Designing an antibody Fv against Excise

The site on Excise posed a problem of mixed chemistry: charged and polar helices lay beside strands bearing both hydrophobic residues and arginines. A binder covering such a surface has to replace the water it strips from polar groups while fitting closely against the nonpolar ones.

The target sequence was: MTRVLDMMTVTEVAEALDIRRQSIYNARSQGGHALFDKGFTLGGRRLMFFREDVENYIRDAATAGQR

The starting Fv was: VH: QVQLPESGPRLVKPSETLSLTCSVSGESVSLEDTAWTWIRQHPGKGLEWIGNINDQGDKYYSPSLKTRLTISIDTSKNQFYLRLNSATAADTAVYYCARVSPIGNVVRGKLLEFEVWGQGTTVTVSS VL: DIVMTQSPLSLPVTPGEPASISCRSSQSLVNDKGVILVDWYLQKPGQSPQLLIYLASNRASGVPDRFSGSGSGTYFTLKISRVEAEDVGVYYCMQLFQDTDTFGQGTKVEIK

Modelled complex:
């Protein structure tokens, strides 16, 4: 039920995906990205992601590449 | 070890500008995903949030203070600042600076969930 | 502005007994992702405030498990299962739902 402890910052998402933070912000500005559109601001100040959403994206990308 | 000492004049005359410095040591003021915050506490009263500046340069100010308030960062000195114009006796308080860091992440197997506060500095606005 | 109202404002306690502090907000603090945007702070006598509970129910690092937080919507509770002498001080709730934060008035906990 609680997903609070499972949130990631933009920096952590960038590190997990081995990309730059700016790539995340650029993709959100364009819209339509399967993961980066799911980001939300915490208290209107910090862009956050649920860890589950990041992990699902990584898993889905790995599965698609193996098929 | 992160430390956030506050400094500035302890006595400010009415109508003058209240100016405070938070000197950051132990980490960069440019630390990503962080909000650098000012909070005050009037004599015998509770905490009042003043405003902050985040790592992207966005500034958020208390509505009651925003017309007089400026918060800024100087990365070369590793400091951030509070300026409150047109001071009155109502601005007499203990002023704290604080770092707000990300919470609840597990990507690298660590949990970053604490704020760091300065010790506070008393500013008196009096003729 | 979101108003945060704490109750009680003063709470004399006997060591070893439970304590409960409530905080009520003028609007819901649950965002559209289900995140509950309230923190709890303790200011011990003569010290700077310290974070106790973040996002309603999560203990900050180093906070003993006798502290717990709960609530949703507009009503939030901080509980201490067995008060110790070191728990005296002023407890504050704070909303972080809006772009600007708001503290409650504080609850002074003291040994009677």
């Amino acid at each position: 039920m609680t997903r609070v402890l499972d949130m990631m910052t933009v920096t952590e998402v960038a590190e997990a995906l081995d990309i730059r933070r700016q790539s995340i912000y650029n993709a959100r500005s364009q819209g339509g990205h399967a993961l980066f559109d799911k980001g939300f601001t915490l208290g209107g100040r910090r862009l956050m992601f649920f860890r589950e959403d990041v992990e699902n994206y990584i898993r889905d990308a790995a599965t698609a590449g193996q098929r | 070890q992160v430390q956030l000492p506050e400094s500035g004049p302890r006595l400010v005359k009415p109508s003058e500008t209240l100016s405070l410095t938070c000197s950051v040591s132990g980490e960069s003021v440019s630390l990503e995903d962080t909000a650098w915050t000012w909070i005050r506490q009037h004599p015998g009263k509770g905490l009042e949030w003043i405003g902050n500046i985040n790592d992207q340069g966005d500034k958020y100010y208390s509505p009651s203070l925003k017309t007089r308030l400026t918060i800024s960062i100087d990365t070369s000195k590793n400091q951030f600042y509070l300026r409150l114009n047109s001071a009155t006796a109502a601005d007499t308080a203990v002023y704290y600076c604080a770092r707000v860091s990300p919470i609840g992440n597990v990507v690298r197997g660590k949990l970053l969930e604490f704020e760091v506060w300065g010790q506070g500095t008393t500013v008196t606005v009096s003729s | 502005d979101i108003v945060m109202t704490q109750s009680p404002l003063s709470l004399p306690v006997t060591p070893g007994e439970p304590a409960s502090i409530s905080c009520r907000s003028s609007q819901s603090l649950v965002n559209d992702k289900g995140v509950i945007l309230v923190d709890w702070y303790l200011q011990k006598p003569g010290q700077s405030p310290q974070l106790l509970i973040y996002l309603a129910s999560n203990r900050a690092s180093g906070v003993p498990d006798r502290f717990s937080g709960s609530g949703s919507g507009t009503y939030f509770t901080l509980k201490i299962s067995r008060v110790e002498a070191e728990d005296v001080g002023v407890y504050y709730c704070m909303q972080l739902f809006q772009d600007t934060d708001t503290f409650g008035q504080g609850t002074k906990v003291e040994i009677k």

Binder residues carry H: or L: for the heavy or light chain and are numbered sequentially along each chain, while target residues have no prefix. All structures and outcomes were computed from models of the interface, and none was measured. Each variant was built on the incumbent, the best design up to that point, and compared with it.

Variant 1 made L:F97L and L:D101E in CDR-L3, where neither original residue had a consistent target contact. Predicted binding was about the same, and the incumbent stayed. The longer L:E101 reached R45 to form a salt bridge, but L:Y54 lost contact with target L5, so gains and losses may have cancelled.

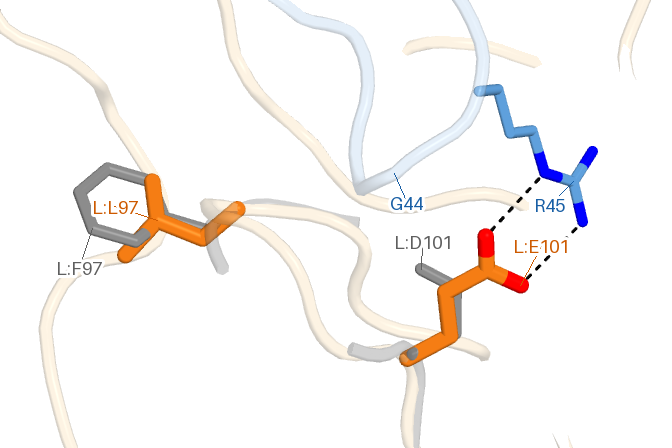
L:D101E and L:F97L near G44 and R45, with the old binder laid onto the new pose, old side chains in gray, new ones in orange and target residues in blue. Each close-up shows one of several predicted models, with close polar atoms joined by dashes; some don't hold up in repeat predictions, and the text doesn't count them.

Variant 2 combined H:N105L and L:K33I. The CDR-H3 asparagine had hydrogen-bonded to E12, and the CDR-L1 lysine had rested against F40 and F50. The pair was predicted to destabilize the complex. No reliable pose emerged, so the loss of polar groups was only a possible explanation.

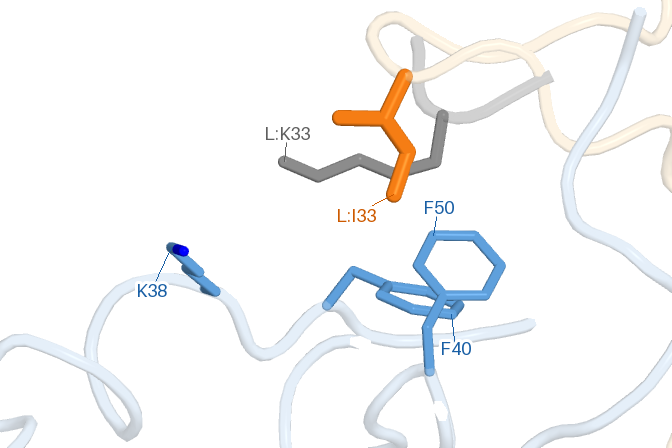
L:K33I with target K38, F40 and F50.

Variant 3 paired L:N31Q, at a residue grazing F40 and T41, with L:K33R, at the lysine against F40 and F50. Predicted binding hardly changed. In a shifted pose, L:R33 kept F50 and formed a salt bridge with D53, perhaps offset by lost hydrophobic contacts with target L5 and L42.

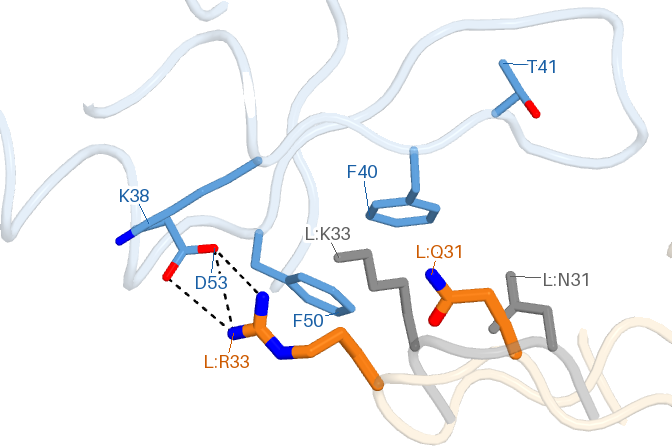
L:K33R and L:N31Q with target K38, F40, T41, F50 and D53.

Variant 4 made H:N52M, at a CDR-H2 residue without a regular partner, and L:N31L, at the edge of F40 and T41. The predicted stability was essentially unchanged. The methionine met R45 and the leucine met F40, but L:V35 left F40 and L:L55 left target L42, suggesting an even trade.

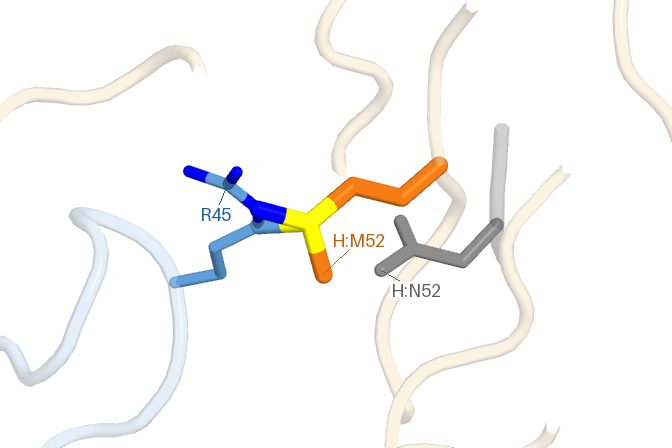
H:N52M with target R45.

Variant 5 carried H:Y60H and L:N31P. The CDR-H2 tyrosine had lain against R45, and the asparagine had brushed F40 and T41. Predicted binding was weaker, and the pose was too uncertain to interpret. A smaller ring or a proline-constrained loop could have been responsible.

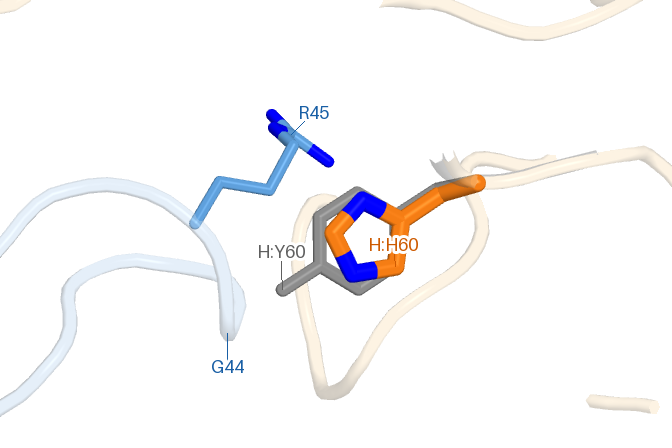
H:Y60H near target G44 and R45, with the variant laid onto the earlier pose.

Variant 6 joined H:E32D to L:K33R. The CDR-H1 glutamate had a hydrogen bond to T11 and a salt bridge to R21, while the lysine touched F40 and F50. These edits were predicted to stabilize the complex greatly, and both entered the incumbent. H:D32 kept the bridge to R21 but gave up T11. L:R33 lay against both phenylalanines, hydrogen-bonded to the K38 backbone and paired with D53, a combination suited to its flat, hydrogen-donating guanidinium group. Since the same arginine brought no net gain in variant 3, it could not take sole credit.

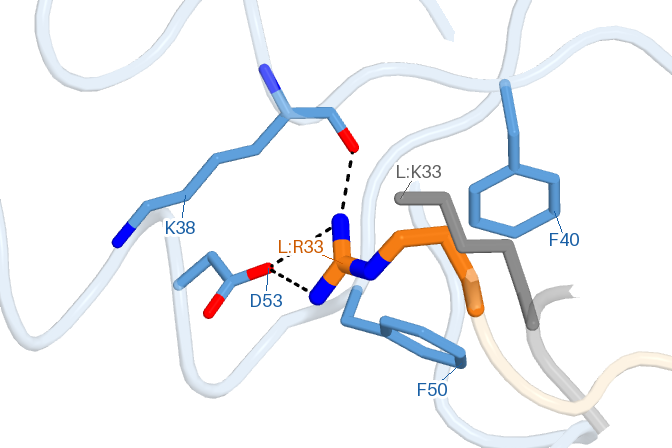
L:K33R with target K38, F40, F50 and D53.

Variant 7 made H:N54D, at a CDR-H2 contact with R45, and H:R108I, at a CDR-H3 arginine near the like charge of R51. Predicted binding was much weaker. The pose moved, H:D54 failed to engage R45, and H:E113 lost its salt bridge to R46. The rearrangement apparently outweighed any relief of charge repulsion.

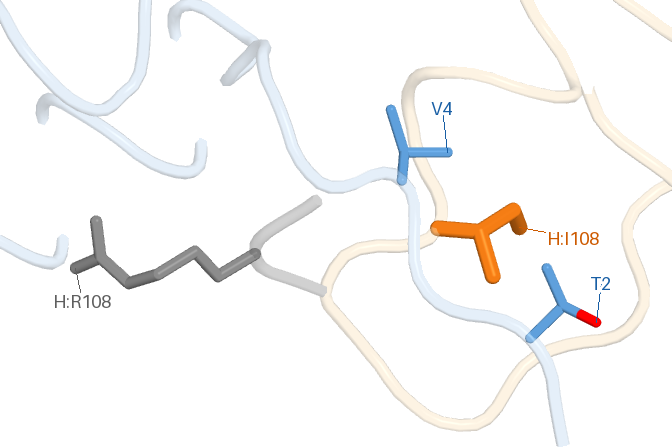
H:R108I near target T2 and V4, with the old binder laid onto the new pose.

Variant 8 combined L:R33K, at the arginine engaging K38, F40, F50 and D53, with L:D101E, at an aspartate now paired with R45. This was predicted to destabilize the complex. The glutamate kept its salt bridge, whereas the lysine retained the other partners but missed D53, a plausible source of the loss.

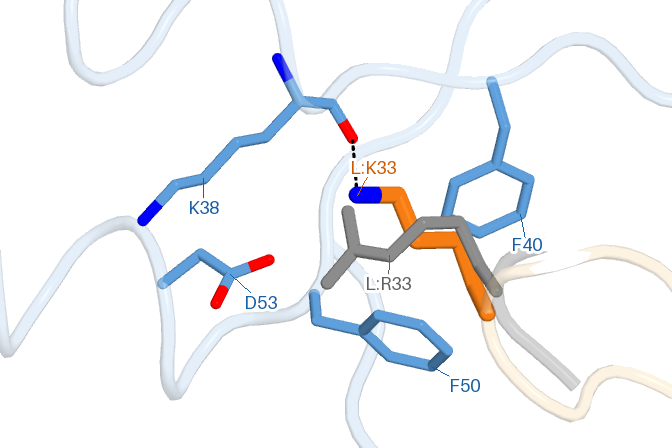
L:R33K with target K38, F40, F50 and D53.

Variant 9 made L:L96D and L:D101E in CDR-L3, where the leucine had covered G43 and the aspartate had paired with R45. Binding was predicted to be far weaker. L:D96 hydrogen-bonded to the G43 and G44 backbone, but L:E101 made no bridge to R45. Burying another carboxylate probably cost more than the hydrogen bonds returned.

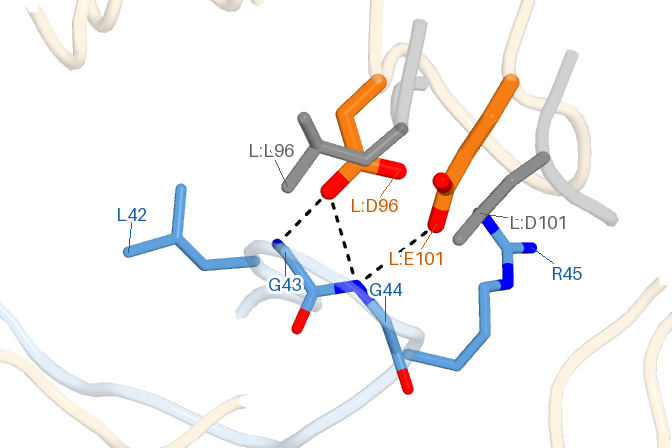
L:L96D and L:D101E with target L42, G43, G44 and R45.

Variant 10 carried H:D33S and H:T34I in CDR-H1. The aspartate had touched T9, hydrogen-bonded to T11 and paired with R21, while the threonine had no lasting contact. The edits were predicted to destabilize the complex severely. Losing the carboxylate was a likely cause, though there was no dependable pose to support this.

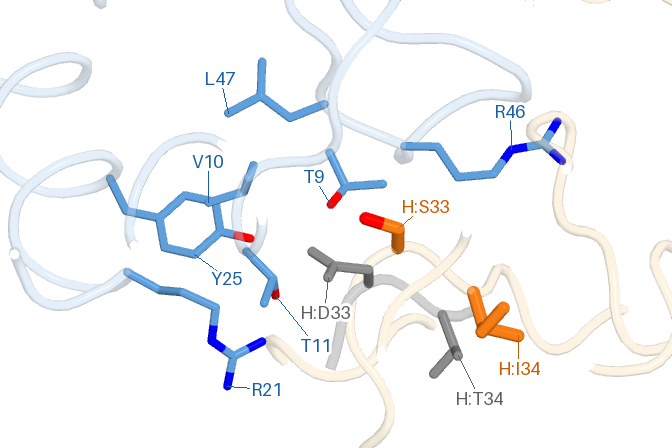
H:D33S and H:T34I with target residues including T9, T11, R21 and R46.

Variant 11 made L:R33F, at the arginine spanning K38, F40, F50 and D53, and L:L96K, at the leucine over G43. Predicted binding became much weaker. L:F33 kept only the aromatic contacts, and L:K96 merely skimmed G43 and R45. Both the missing polar bonds and a positive charge beside R45 may have contributed.

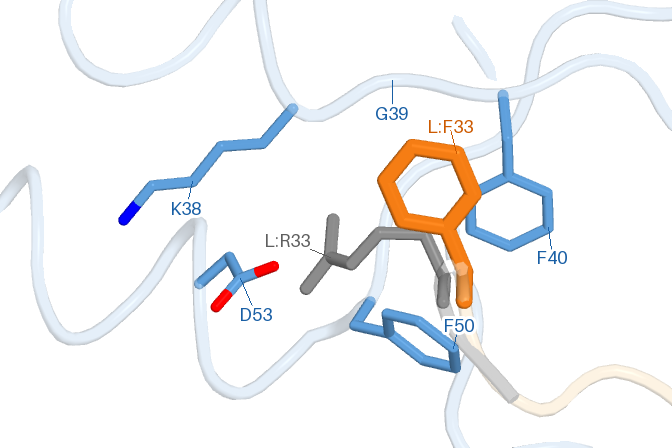
L:R33F with target K38, G39, F40, F50 and D53.

Variant 12 combined L:D99K, at a CDR-L3 residue with no settled contact, and L:D101E, at the salt bridge to R45. Predicted binding was stronger, and this variant became the incumbent. L:K99 lay against G44 and L:E101 held R45, which also gained a salt bridge from H:E115 and contact with L:L96. Fuller enclosure of R45 may explain the gain, although neither edit was isolated and earlier pairs containing L:D101E had not helped.

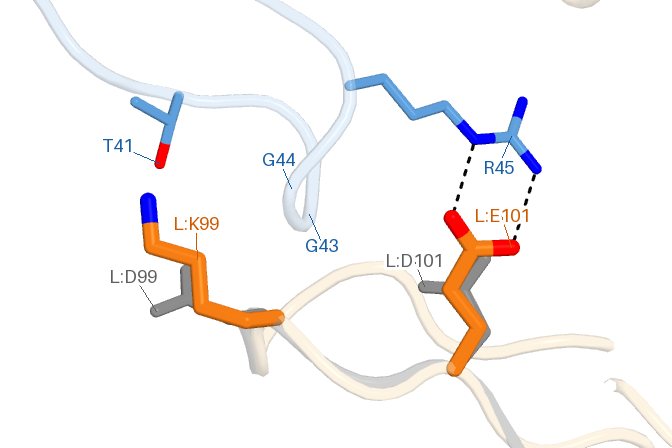
L:D99K and L:D101E with target T41, G43, G44 and R45.

Variant 13 made H:Q56F, at the CDR-H2 contact with Y25, and L:K99D, at the contact with G44. Together they were predicted to destabilize the complex. The phenylalanine still met Y25, but the aspartate scarcely reached G44, consistent with a contribution from L:K99.

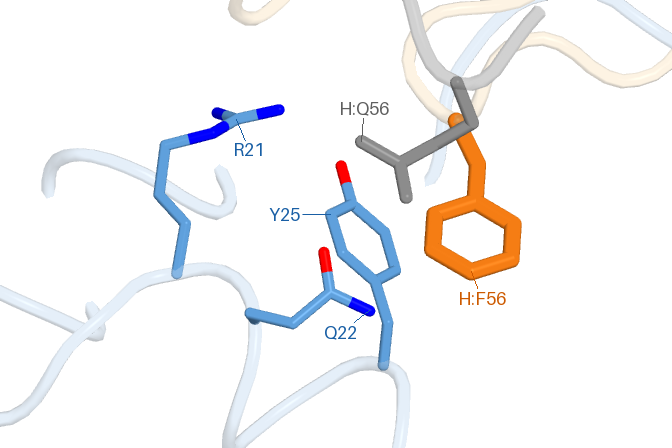
H:Q56F with target R21, Q22 and Y25.

Variant 14 carried H:P102E and L:Y54T. The CDR-H3 proline had lightly touched T9 and R46, and the framework tyrosine had grazed target V4 and L5. Predicted binding was weaker. L:T54 only brushed V4, H:D55 lost its bridge to R21, and H:E102 sat near E12, where like charges probably repelled.

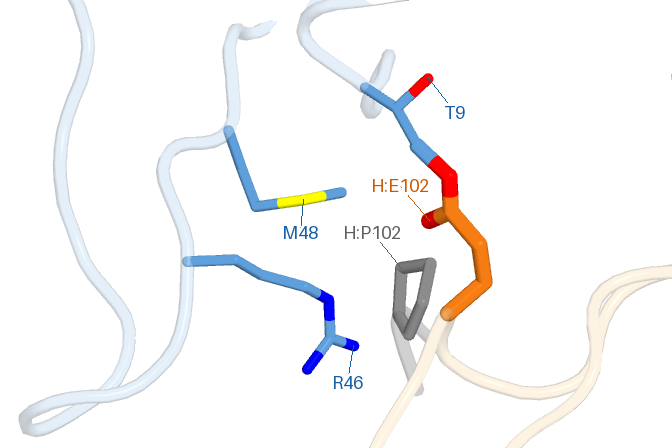
H:P102E with target T9, R46 and M48.

Variant 15 paired H:D33G, at the aspartate contacting T9, T11, R21 and R46, with H:Y60N, at the tyrosine now over G44. The result was weaker predicted binding. Glycine preserved only the backbone hydrogen bond to R46. H:N60 bonded to the G44 backbone, which seemingly could not make up for the lost carboxylate and ring.

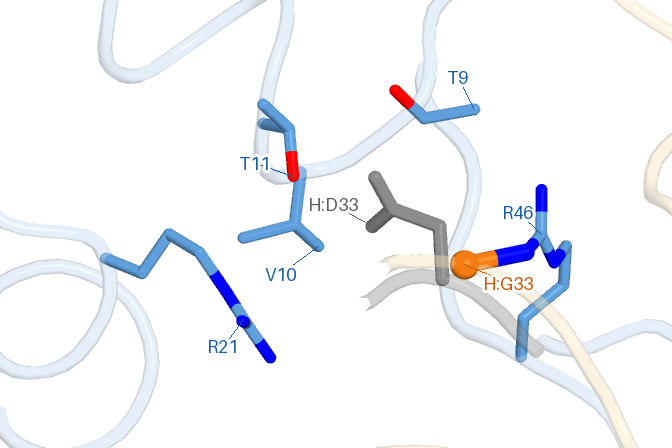
H:D33G with target T9, V10, T11, R21 and R46.

Variant 16 made H:T34V, at a threonine just touching R45, and L:E101D, at the glutamate paired with it. The edits were predicted to destabilize the complex. The valine grazed R46, the salt bridge survived, and L:L96 moved from R45 to target L42. These small differences did not clearly explain the result.

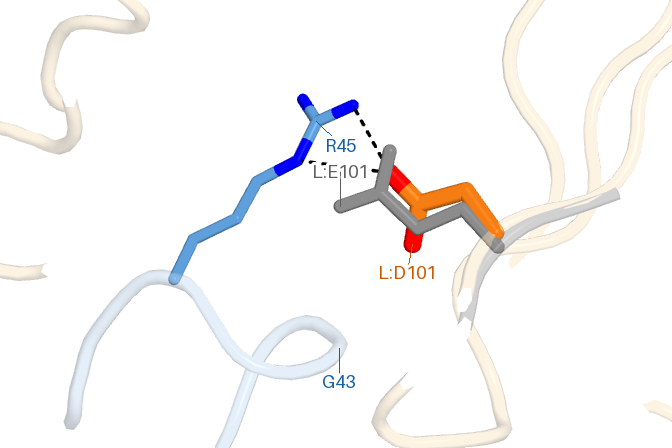
L:E101D with target G43 and R45.

Variant 17 combined H:Q56N, beside Y25, with L:R33T, at the arginine contacting K38, F40, F50 and D53. Binding was predicted to be weaker. H:N56 kept Y25, but L:T33 reached only F50, which pointed to the shortened light-chain residue as the likelier cause.

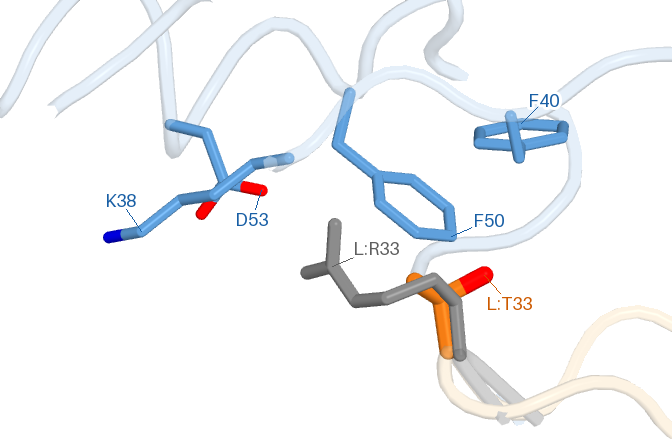
L:R33T with target K38, F40, F50 and D53.

Variant 18 made H:V100L, at a CDR-H3 valine against R45, and L:N31D, at an asparagine grazing F40. The pair was predicted to destabilize the complex sharply. L:D31 had no persistent contact. The leucine kept R45 and made a backbone hydrogen bond to R46, but H:N54 and H:E115 both lost R45, suggesting that the extra bulk disturbed its surroundings.

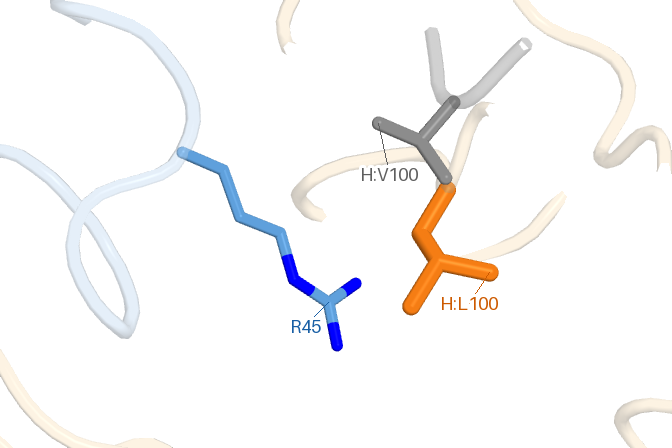
H:V100L with target R45.

The best design overall was variant 12, carrying H:E32D, L:K33R, L:D99K and L:D101E. Its predicted binding was far stronger than that of the starting Fv, with moderate confidence in the modelled interface.

Its sequence was: VH: QVQLPESGPRLVKPSETLSLTCSVSGESVSLDDTAWTWIRQHPGKGLEWIGNINDQGDKYYSPSLKTRLTISIDTSKNQFYLRLNSATAADTAVYYCARVSPIGNVVRGKLLEFEVWGQGTTVTVSS VL: DIVMTQSPLSLPVTPGEPASISCRSSQSLVNDRGVILVDWYLQKPGQSPQLLIYLASNRASGVPDRFSGSGSGTYFTLKISRVEAEDVGVYYCMQLFQKTETFGQGTKVEIK

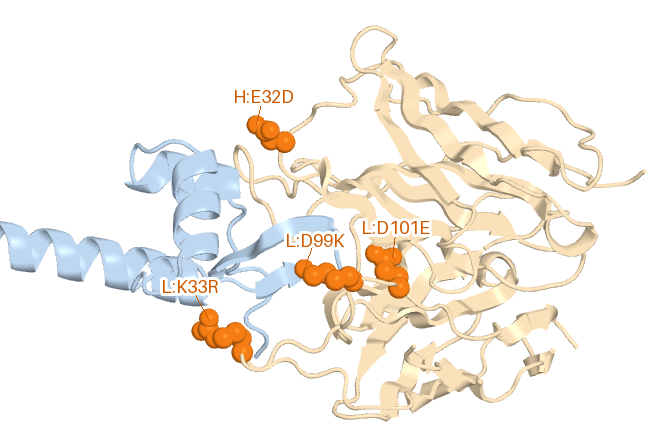
The whole final complex, with the target in pale blue, the binder in pale orange and side chains differing from the start as orange spheres.

The predictions favored acidic partners for the target's arginines: H:D32, H:D33 and H:D55 around R21, and L:E101 and H:E115 at R45, with compact H:V100 and neutral H:N54 alongside. They favored L:R33 for covering F40 and F50 while reaching D53 and the K38 backbone. Hydrophobic L:V35, L:L37 and L:L55 covered the nonpolar patch, while L:L96, L:K99 and H:Y60 lined the G43–G44 loop. Because edits came in pairs, preferences at single positions remained inferences. On that basis, the predictions argued against replacing H:D33 or L:R33, charging the L:L96 position, placing an acid near E12, or adding bulk at H:V100 beside R45.